A minibinder against a Bombilactobacillus reductase

The binder covers a surface of a Bombilactobacillus reductase where strands, helices and loops meet, mixing nonpolar side chains with charged and polar ones. It is a 63-residue minibinder that faces this surface with its second and third helices. Every structure and binding outcome here is computed; none is measured.

Target sequence: MLIKYSPDYQKIAMGFMSYIPELKDLDHLRMELKLYTTDSRHQLLLYKNNGGNFAGVIAVEIQNQQNQIVMVRYLSLSPAERSTNNIYQVLDEIQAYYPQAKIMGSIAVTPLILAWQQRQP

Starting binder: SNEEKVKELLGEMKEAVDAGDEKEFKKKDNILRHYKLKLPEPLYDITFLIVKALIIALVKKNS

Predicted structure:
Amino acid sequence: MLIKYSPDYQKIAMGFMSYIPELKDLDHLRMELKLYTTDSRHQLLLYKNNGGNFAGVIAVEIQNQQNQIVMVRYLSLSPAERSTNNIYQVLDEIQAYYPQAKIMGSIAVTPLILAWQQRQP
Amino acid sequence: SNEEKVKELLGEMKEAVDAGDEKEFKKKDNILRHYKLKLPEPLYDITFLIVKALIIALVKKNS
């Protein structure tokens, strides 16, 4: 289940963001958190697993023209949640969260997006 | 100006695509994202689409 970020979740979100190699610098992590939580074209989502526990964070950039495009910039899951099938489930939930959007990835996320798009239902 | 900085970064990202250099592309893209937020909305949207095209080209280059 995907939940929109709120300030109550700041420590949880920062914890999952710290798994991202590009964000291991705390100053950079704080800048990205600010961007994805204060800008209308960016959103930060938290992932809850089937047990109801927070298990990851997703950062997206959104273009809202005639055809909505959602670029997944970061997809960070706890180590226990990183199975291929669970990653595909999370990407399915992202598509359901933005049902009208074309889902794409940043260069780092593109391999996951392509594999997800080519999977057999 | 923010527009001039964005044009410079897009040029550097295109050079990274031509070289197949994903690391340099990611570095410049991270910087670009903060400058493009300061653009008028039409220029932000054009910049987003250019970056999308560059990502597609880089993936194809490295495939």

Each step makes one or more swaps in the parent sequence, the highest-ranking binder up to that point.

1. Problem: What does p.Tyr44Phe, in the binder's third helix, do to the complex? Solution: Predicted binding is reduced. Tyr44 rests against target Arg41 and hydrogen-bonds to target Glu61. Phenylalanine keeps the Arg41 contact and meets target Gln63, but has no hydroxyl for that bond, a plausible cost amid several neighboring shifts. The parent sequence stays.

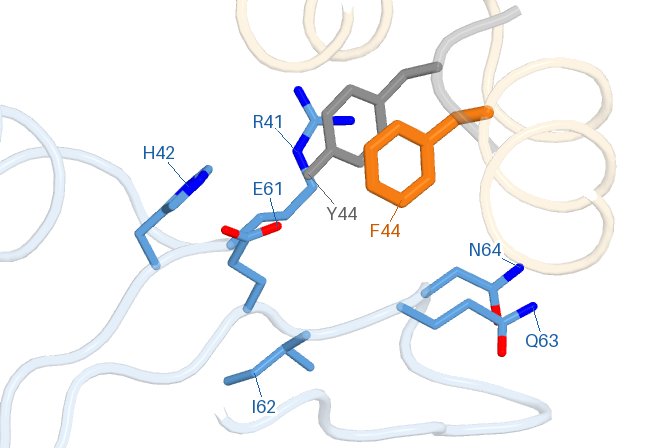
The p.Tyr44Phe swap near target Arg41, Glu61 and Gln63, with the old side chain gray, the new one orange and target residues blue. The close-ups each come from a single predicted structure, whose polar contacts are dashed; only those that persist from model to model count as bonds in the text.

2. Problem: Farther along that helix, how does p.Ile55Val fare? Solution: It ranks far lower and is dropped. Ile55 nestles against target Met71, Ser106 and Ile107, whereas valine, a carbon shorter, reaches only Ile107. Both side chains are nonpolar, so the likely fault is poorer filling of the space.

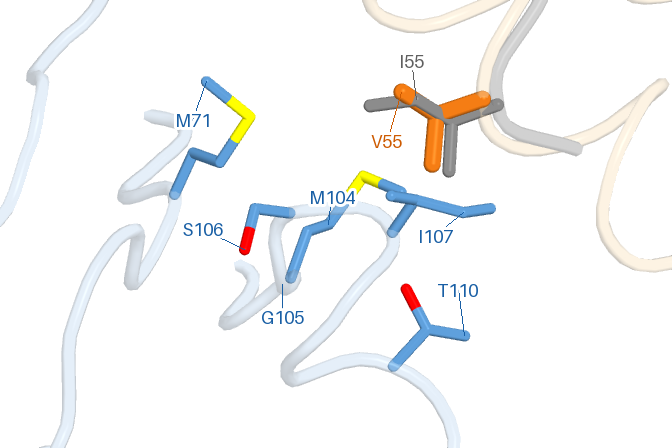
The p.Ile55Val swap beside target Met71, Ser106 and Ile107.

3. Problem: What follows from p.Phe48Gln, also in the third helix? Solution: The variant is predicted to bind far worse, so Phe48 stays. Its ring lies across target Glu61, Gln63, Ile69 and Met71, and glutamine retains only Gln63. Binder Tyr44 also loses its hydrogen bond to Glu61. A flexible amide seems a poor substitute for a broad nonpolar ring over these strands.

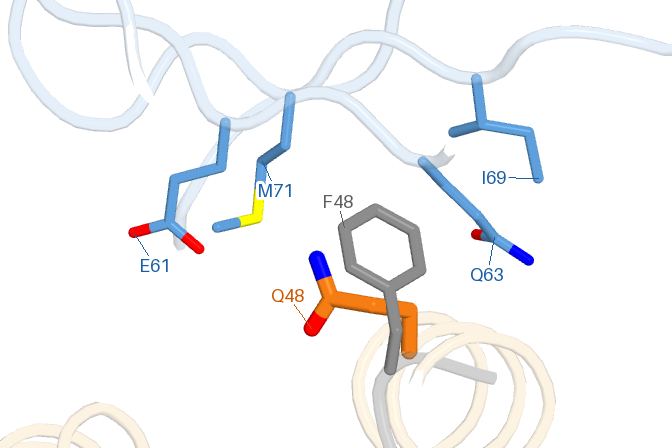
The p.Phe48Gln swap among target Glu61, Gln63, Ile69 and Met71.

4. Problem: What happens with p.Leu37Asp/p.Glu41Tyr, spanning the second and third helices? Solution: Predicted binding is greatly reduced, and neither swap is kept. In the parent sequence, Leu37 leans on target Leu35, while Glu41 only grazes target Arg41. The variant cannot be placed reliably, so its contacts are unknown. A charge facing leucine could be costly, but the swaps cannot be judged separately.

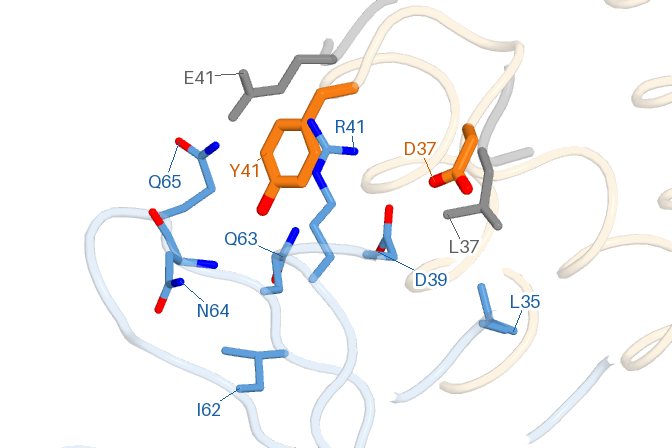
The p.Leu37Asp/p.Glu41Tyr variant laid onto the parent sequence's pose, near target Leu35, Asp39 and Arg41.

5. Problem: How does an acidic side chain, introduced by p.Tyr44Glu, compare? Solution: The swap is computed to be unfavorable and is set aside. Glutamate forms a salt bridge with target Arg41 but gives up the hydrogen bond to target Glu61. The new charge pair apparently does not make up for what tyrosine supplies.

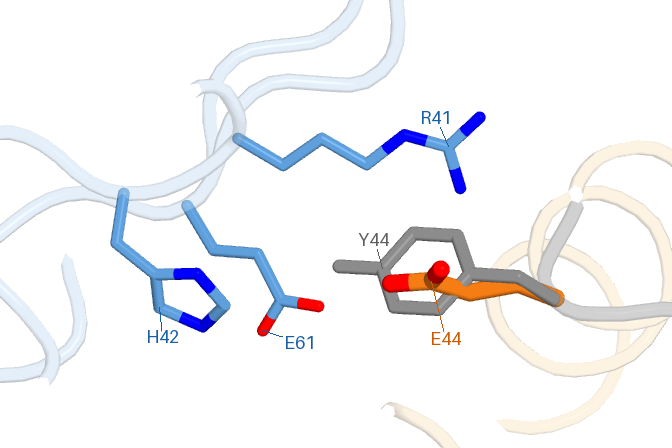
The p.Tyr44Glu swap with target Arg41, His42 and Glu61.

6. Problem: Where does p.Arg33Leu/p.Phe48Arg rank? Solution: Far lower, leaving the parent sequence in place. There, Arg33 on the second helix forms a salt bridge with target Glu32 and a hydrogen bond with target Tyr36, while lying against the like-charged target Arg73. The variant's position on the target is too uncertain to read contacts from. Losing the binder's Phe48 ring is a reasonable suspect, given step 3, though this pair does not isolate it.

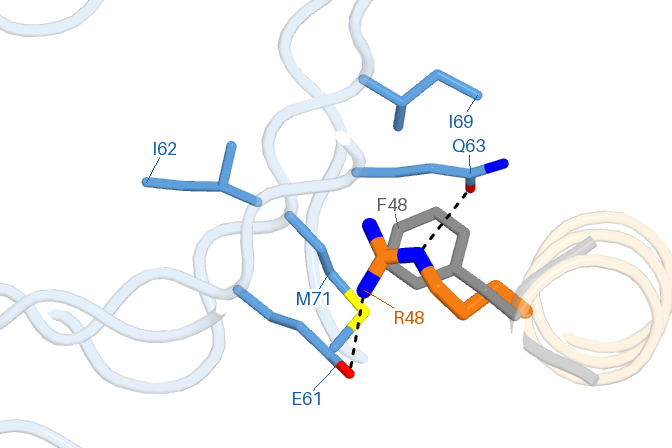
The p.Phe48Arg swap near target Glu61, Gln63, Ile69 and Met71.

7. Problem: What is the effect of p.Ile55Thr? Solution: It is predicted to destabilize the complex, and isoleucine remains. Like valine, threonine touches target Ile107 but loses target Met71 and Ser106. Shorter reach is again the probable cause, although the contacts do not explain why polar threonine suffers less than valine.

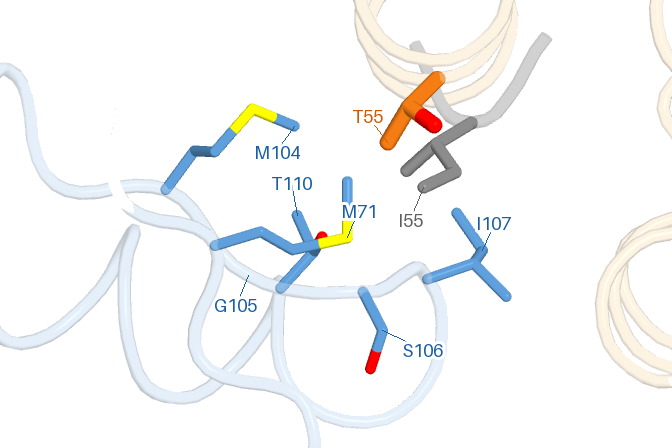
The p.Ile55Thr swap facing target Met71, Ser106 and Ile107.

8. Problem: And p.Ile55Leu, which keeps the size but moves the branch? Solution: This variant ranks lower and is discarded. Leucine holds on to target Ser106 and Ile107 and trades target Met71 for Met104. Since the two side chains are isomers, the result suggests that shape matters here as well as volume.

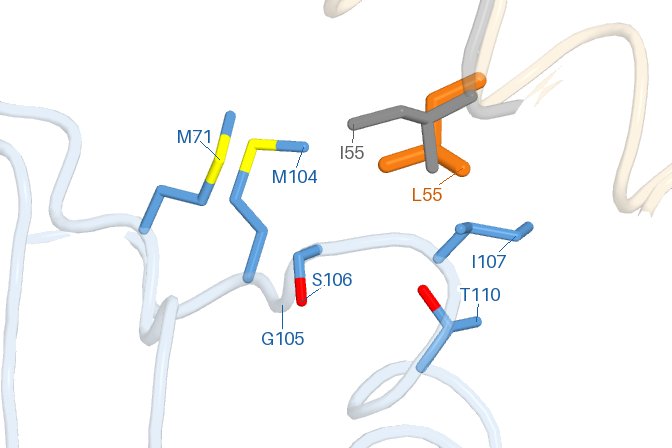
The p.Ile55Leu swap with target Met71, Met104, Ser106 and Ile107.

9. Problem: What comes of p.Tyr44Met? Solution: Predicted binding is reduced, so the parent sequence stands. Methionine still lies along target Arg41, but the hydrogen bond to target Glu61 goes, as does the one between binder Asp45 and target Gln65. Each lone replacement of Tyr44 so far loses the Glu61 bond, which suggests that it is useful in this background.

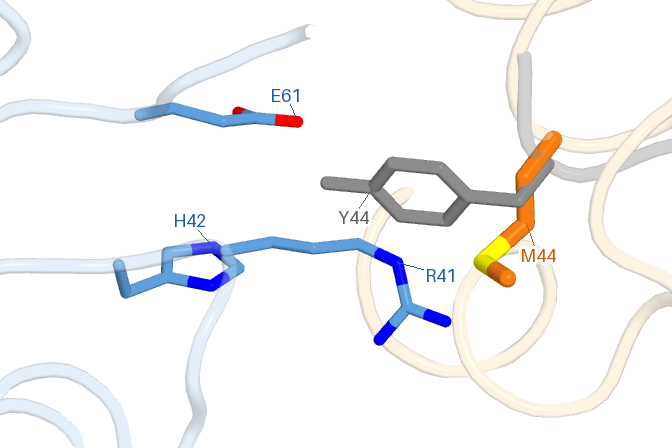
The p.Tyr44Met swap beside target Arg41, His42 and Glu61.

10. Problem: How does the complex respond to p.Arg33Trp? Solution: The variant is predicted to bind worse and is not kept. Tryptophan spreads over target Glu32, Leu35, Tyr36, His42 and Arg73, without arginine's salt bridge or hydrogen bond, and binder Ile55 parts from target Ile107. Perhaps the bulky ring fits awkwardly; touching more of the target need not mean fitting it better.

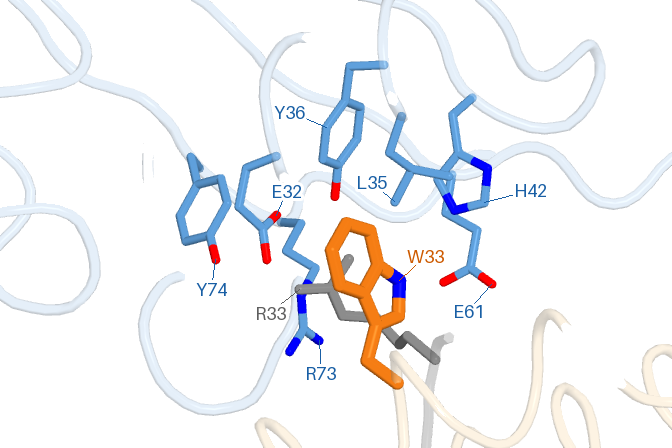
The p.Arg33Trp swap among target Glu32, Leu35, Tyr36, His42 and Arg73.

11. Problem: What does p.Asp29Glu change on the second helix? Solution: Predicted binding is essentially unchanged, and Asp29 is retained. Either acid forms a salt bridge with target Arg73, so this pairing appears to tolerate an extra methylene group.

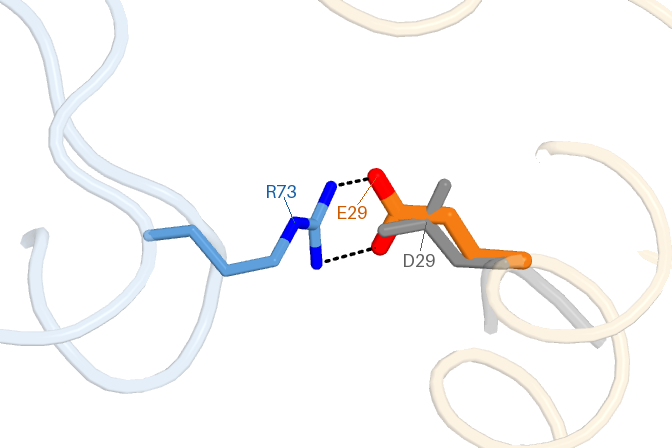
The p.Asp29Glu swap opposite target Arg73.

12. Problem: How does p.Lys52Thr, on the third helix, fare? Solution: Predicted binding is improved, and the variant becomes the parent sequence. Lys52 touches target Met104 but sits near the positive target Lys102. Threonine keeps the Met104 contact without the charge, which may relieve repulsion. Binder Phe48, Ile56 and Val59 also gain contacts with target Ile62, Met104 and Ile107, respectively, although binder Asp45 loses a backbone hydrogen bond and Ile55 leaves target Met71.

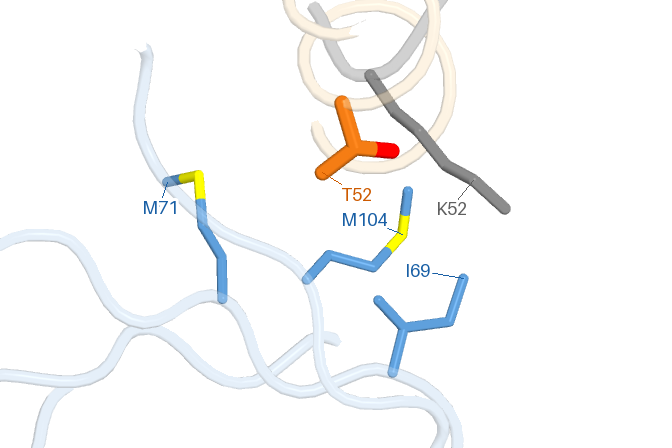
The p.Lys52Thr swap near target Ile69, Met71 and Met104.

13. Problem: What results from p.Arg33Val? Solution: It is predicted to stabilize the complex and joins Thr52 in the parent sequence. Valine gives up the bonds to target Glu32 and Tyr36 and only brushes target Leu35 and Arg73. Binder Ile55 regains target Met71 and binder Lys26 meets target Glu22, while some contact with target Ile62 and Ile107 is lost. Removing a positive charge beside Arg73 may help, but tryptophan removes it too, so valine's small size probably also matters.

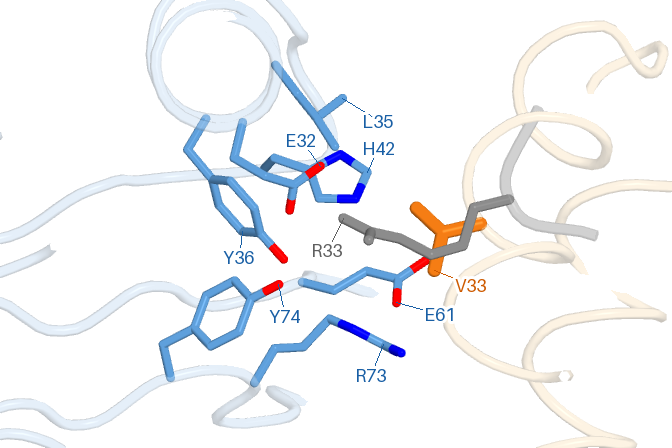
The p.Arg33Val swap with target Glu32, Leu35, Tyr36 and Arg73.

14. Problem: What does the pair p.Tyr44Lys/p.Thr52Ala do? Solution: It ranks higher, and both swaps are carried forward. Lys44 lies against target Arg41 despite their like charges and lacks the bond to target Glu61, while Ala52 still touches target Met104. Elsewhere, binder Glu41 gains a backbone hydrogen bond with Arg41, and binder His34 and Phe48 reach target Met31 and Ile62, respectively. The gain may come from this wider adjustment, and neither swap can be credited alone.

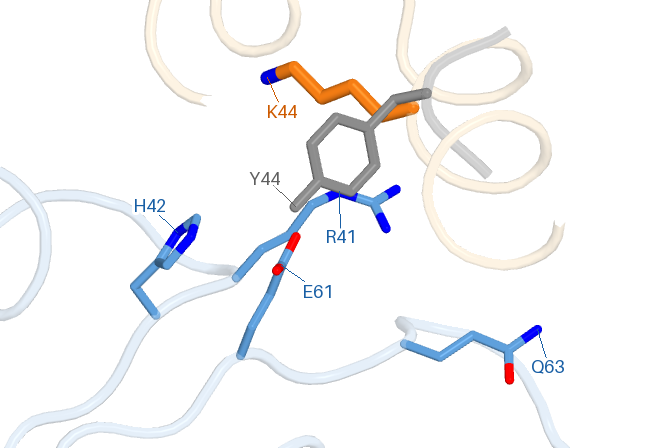
The p.Tyr44Lys swap near target Arg41, Glu61 and Gln63.

15. Problem: What if lysine returns through p.Ala52Lys? Solution: The variant ranks about the same, so Ala52 stays. Lysine touches target Ile69 as well as Met104, while other contacts come and go. The close approach to target Lys102 does not reappear, suggesting that any penalty for lysine here depends on the rest of the binder.

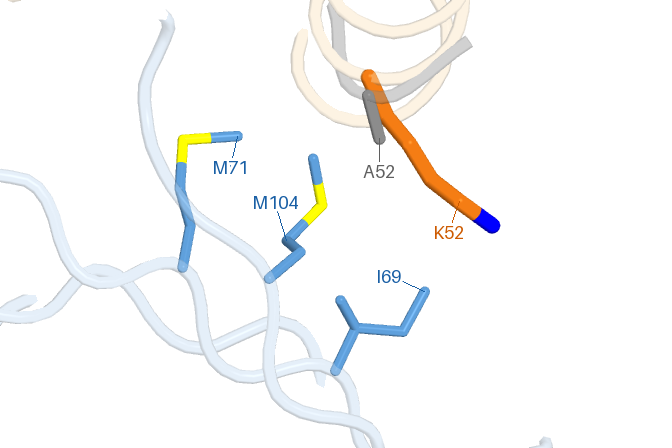
The p.Ala52Lys swap beside target Ile69, Met71 and Met104.

16. Problem: How does p.Glu22Val/p.Lys36Arg, both on the second helix, compare? Solution: The pair is computed to be unfavorable and is dropped. Binder Glu22 rests on target Ile107, which valine scarcely reaches. Arg36, like the lysine it replaces, forms a salt bridge with target Glu61 while close to target Arg73. Binder Glu41 loses its backbone bond with target Arg41, and binder Phe48 leaves target Ile62. These losses may explain the result, but cannot be assigned to either swap.

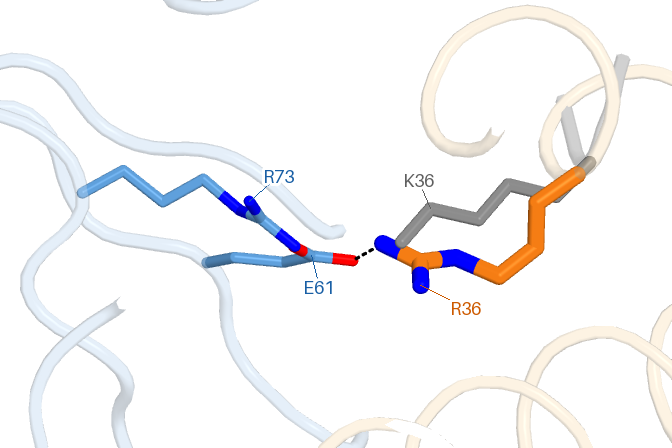
The p.Lys36Arg swap with target Glu61 and Arg73.

The best design overall is that of step 14, carrying p.Arg33Val/p.Tyr44Lys/p.Lys52Ala relative to the start. It is predicted to bind far better than the starting binder, and its interface is modelled with confidence.

Final binder: SNEEKVKELLGEMKEAVDAGDEKEFKKKDNILVHYKLKLPEPLKDITFLIVAALIIALVKKNS

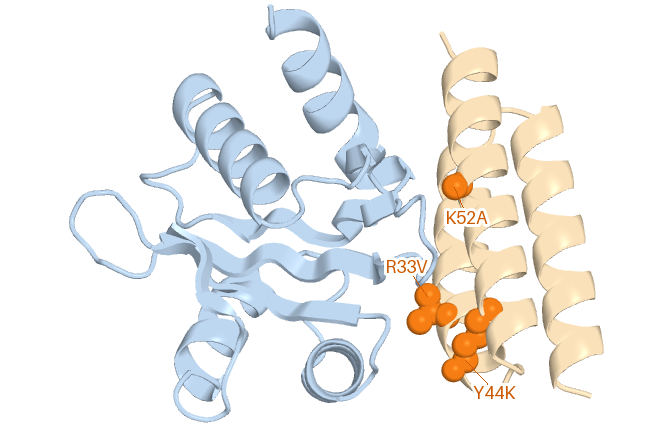
The whole final complex, with the target pale blue, the binder pale orange and side chains that differ from the start as orange spheres.

What does this target want from a binder? The predictions favor a closely fitted nonpolar center on the third helix: the ring of Phe48 over the target's strands at Glu61, Ile69 and Met71, and Ile55 against target Met71, Met104 and Ser106. Around it, binder Glu22, Phe25, Lys26 and Leu58 gather on target Ile107, binder Leu37 covers target Leu35, and binder Val59 meets target Thr110.

The favored design also matches charges. Either acid at binder position 29 pairs with target Arg73, binder Lys26 and Lys36 pair with target Glu22 and Glu61, and binder Glu41 and Asp45 both pair with target Arg41. Small, uncharged valine is preferred at binder position 33. Position 52 accepts threonine or alanine, and lysine too in the final background. At position 44, tyrosine outranks every lone replacement tried, and lysine is supported only as part of a paired change.

The predictions argue against shortening or reshaping Ile55, replacing Phe48 with a polar side chain, and placing a bulky or positive residue at binder position 33, beside target Arg73.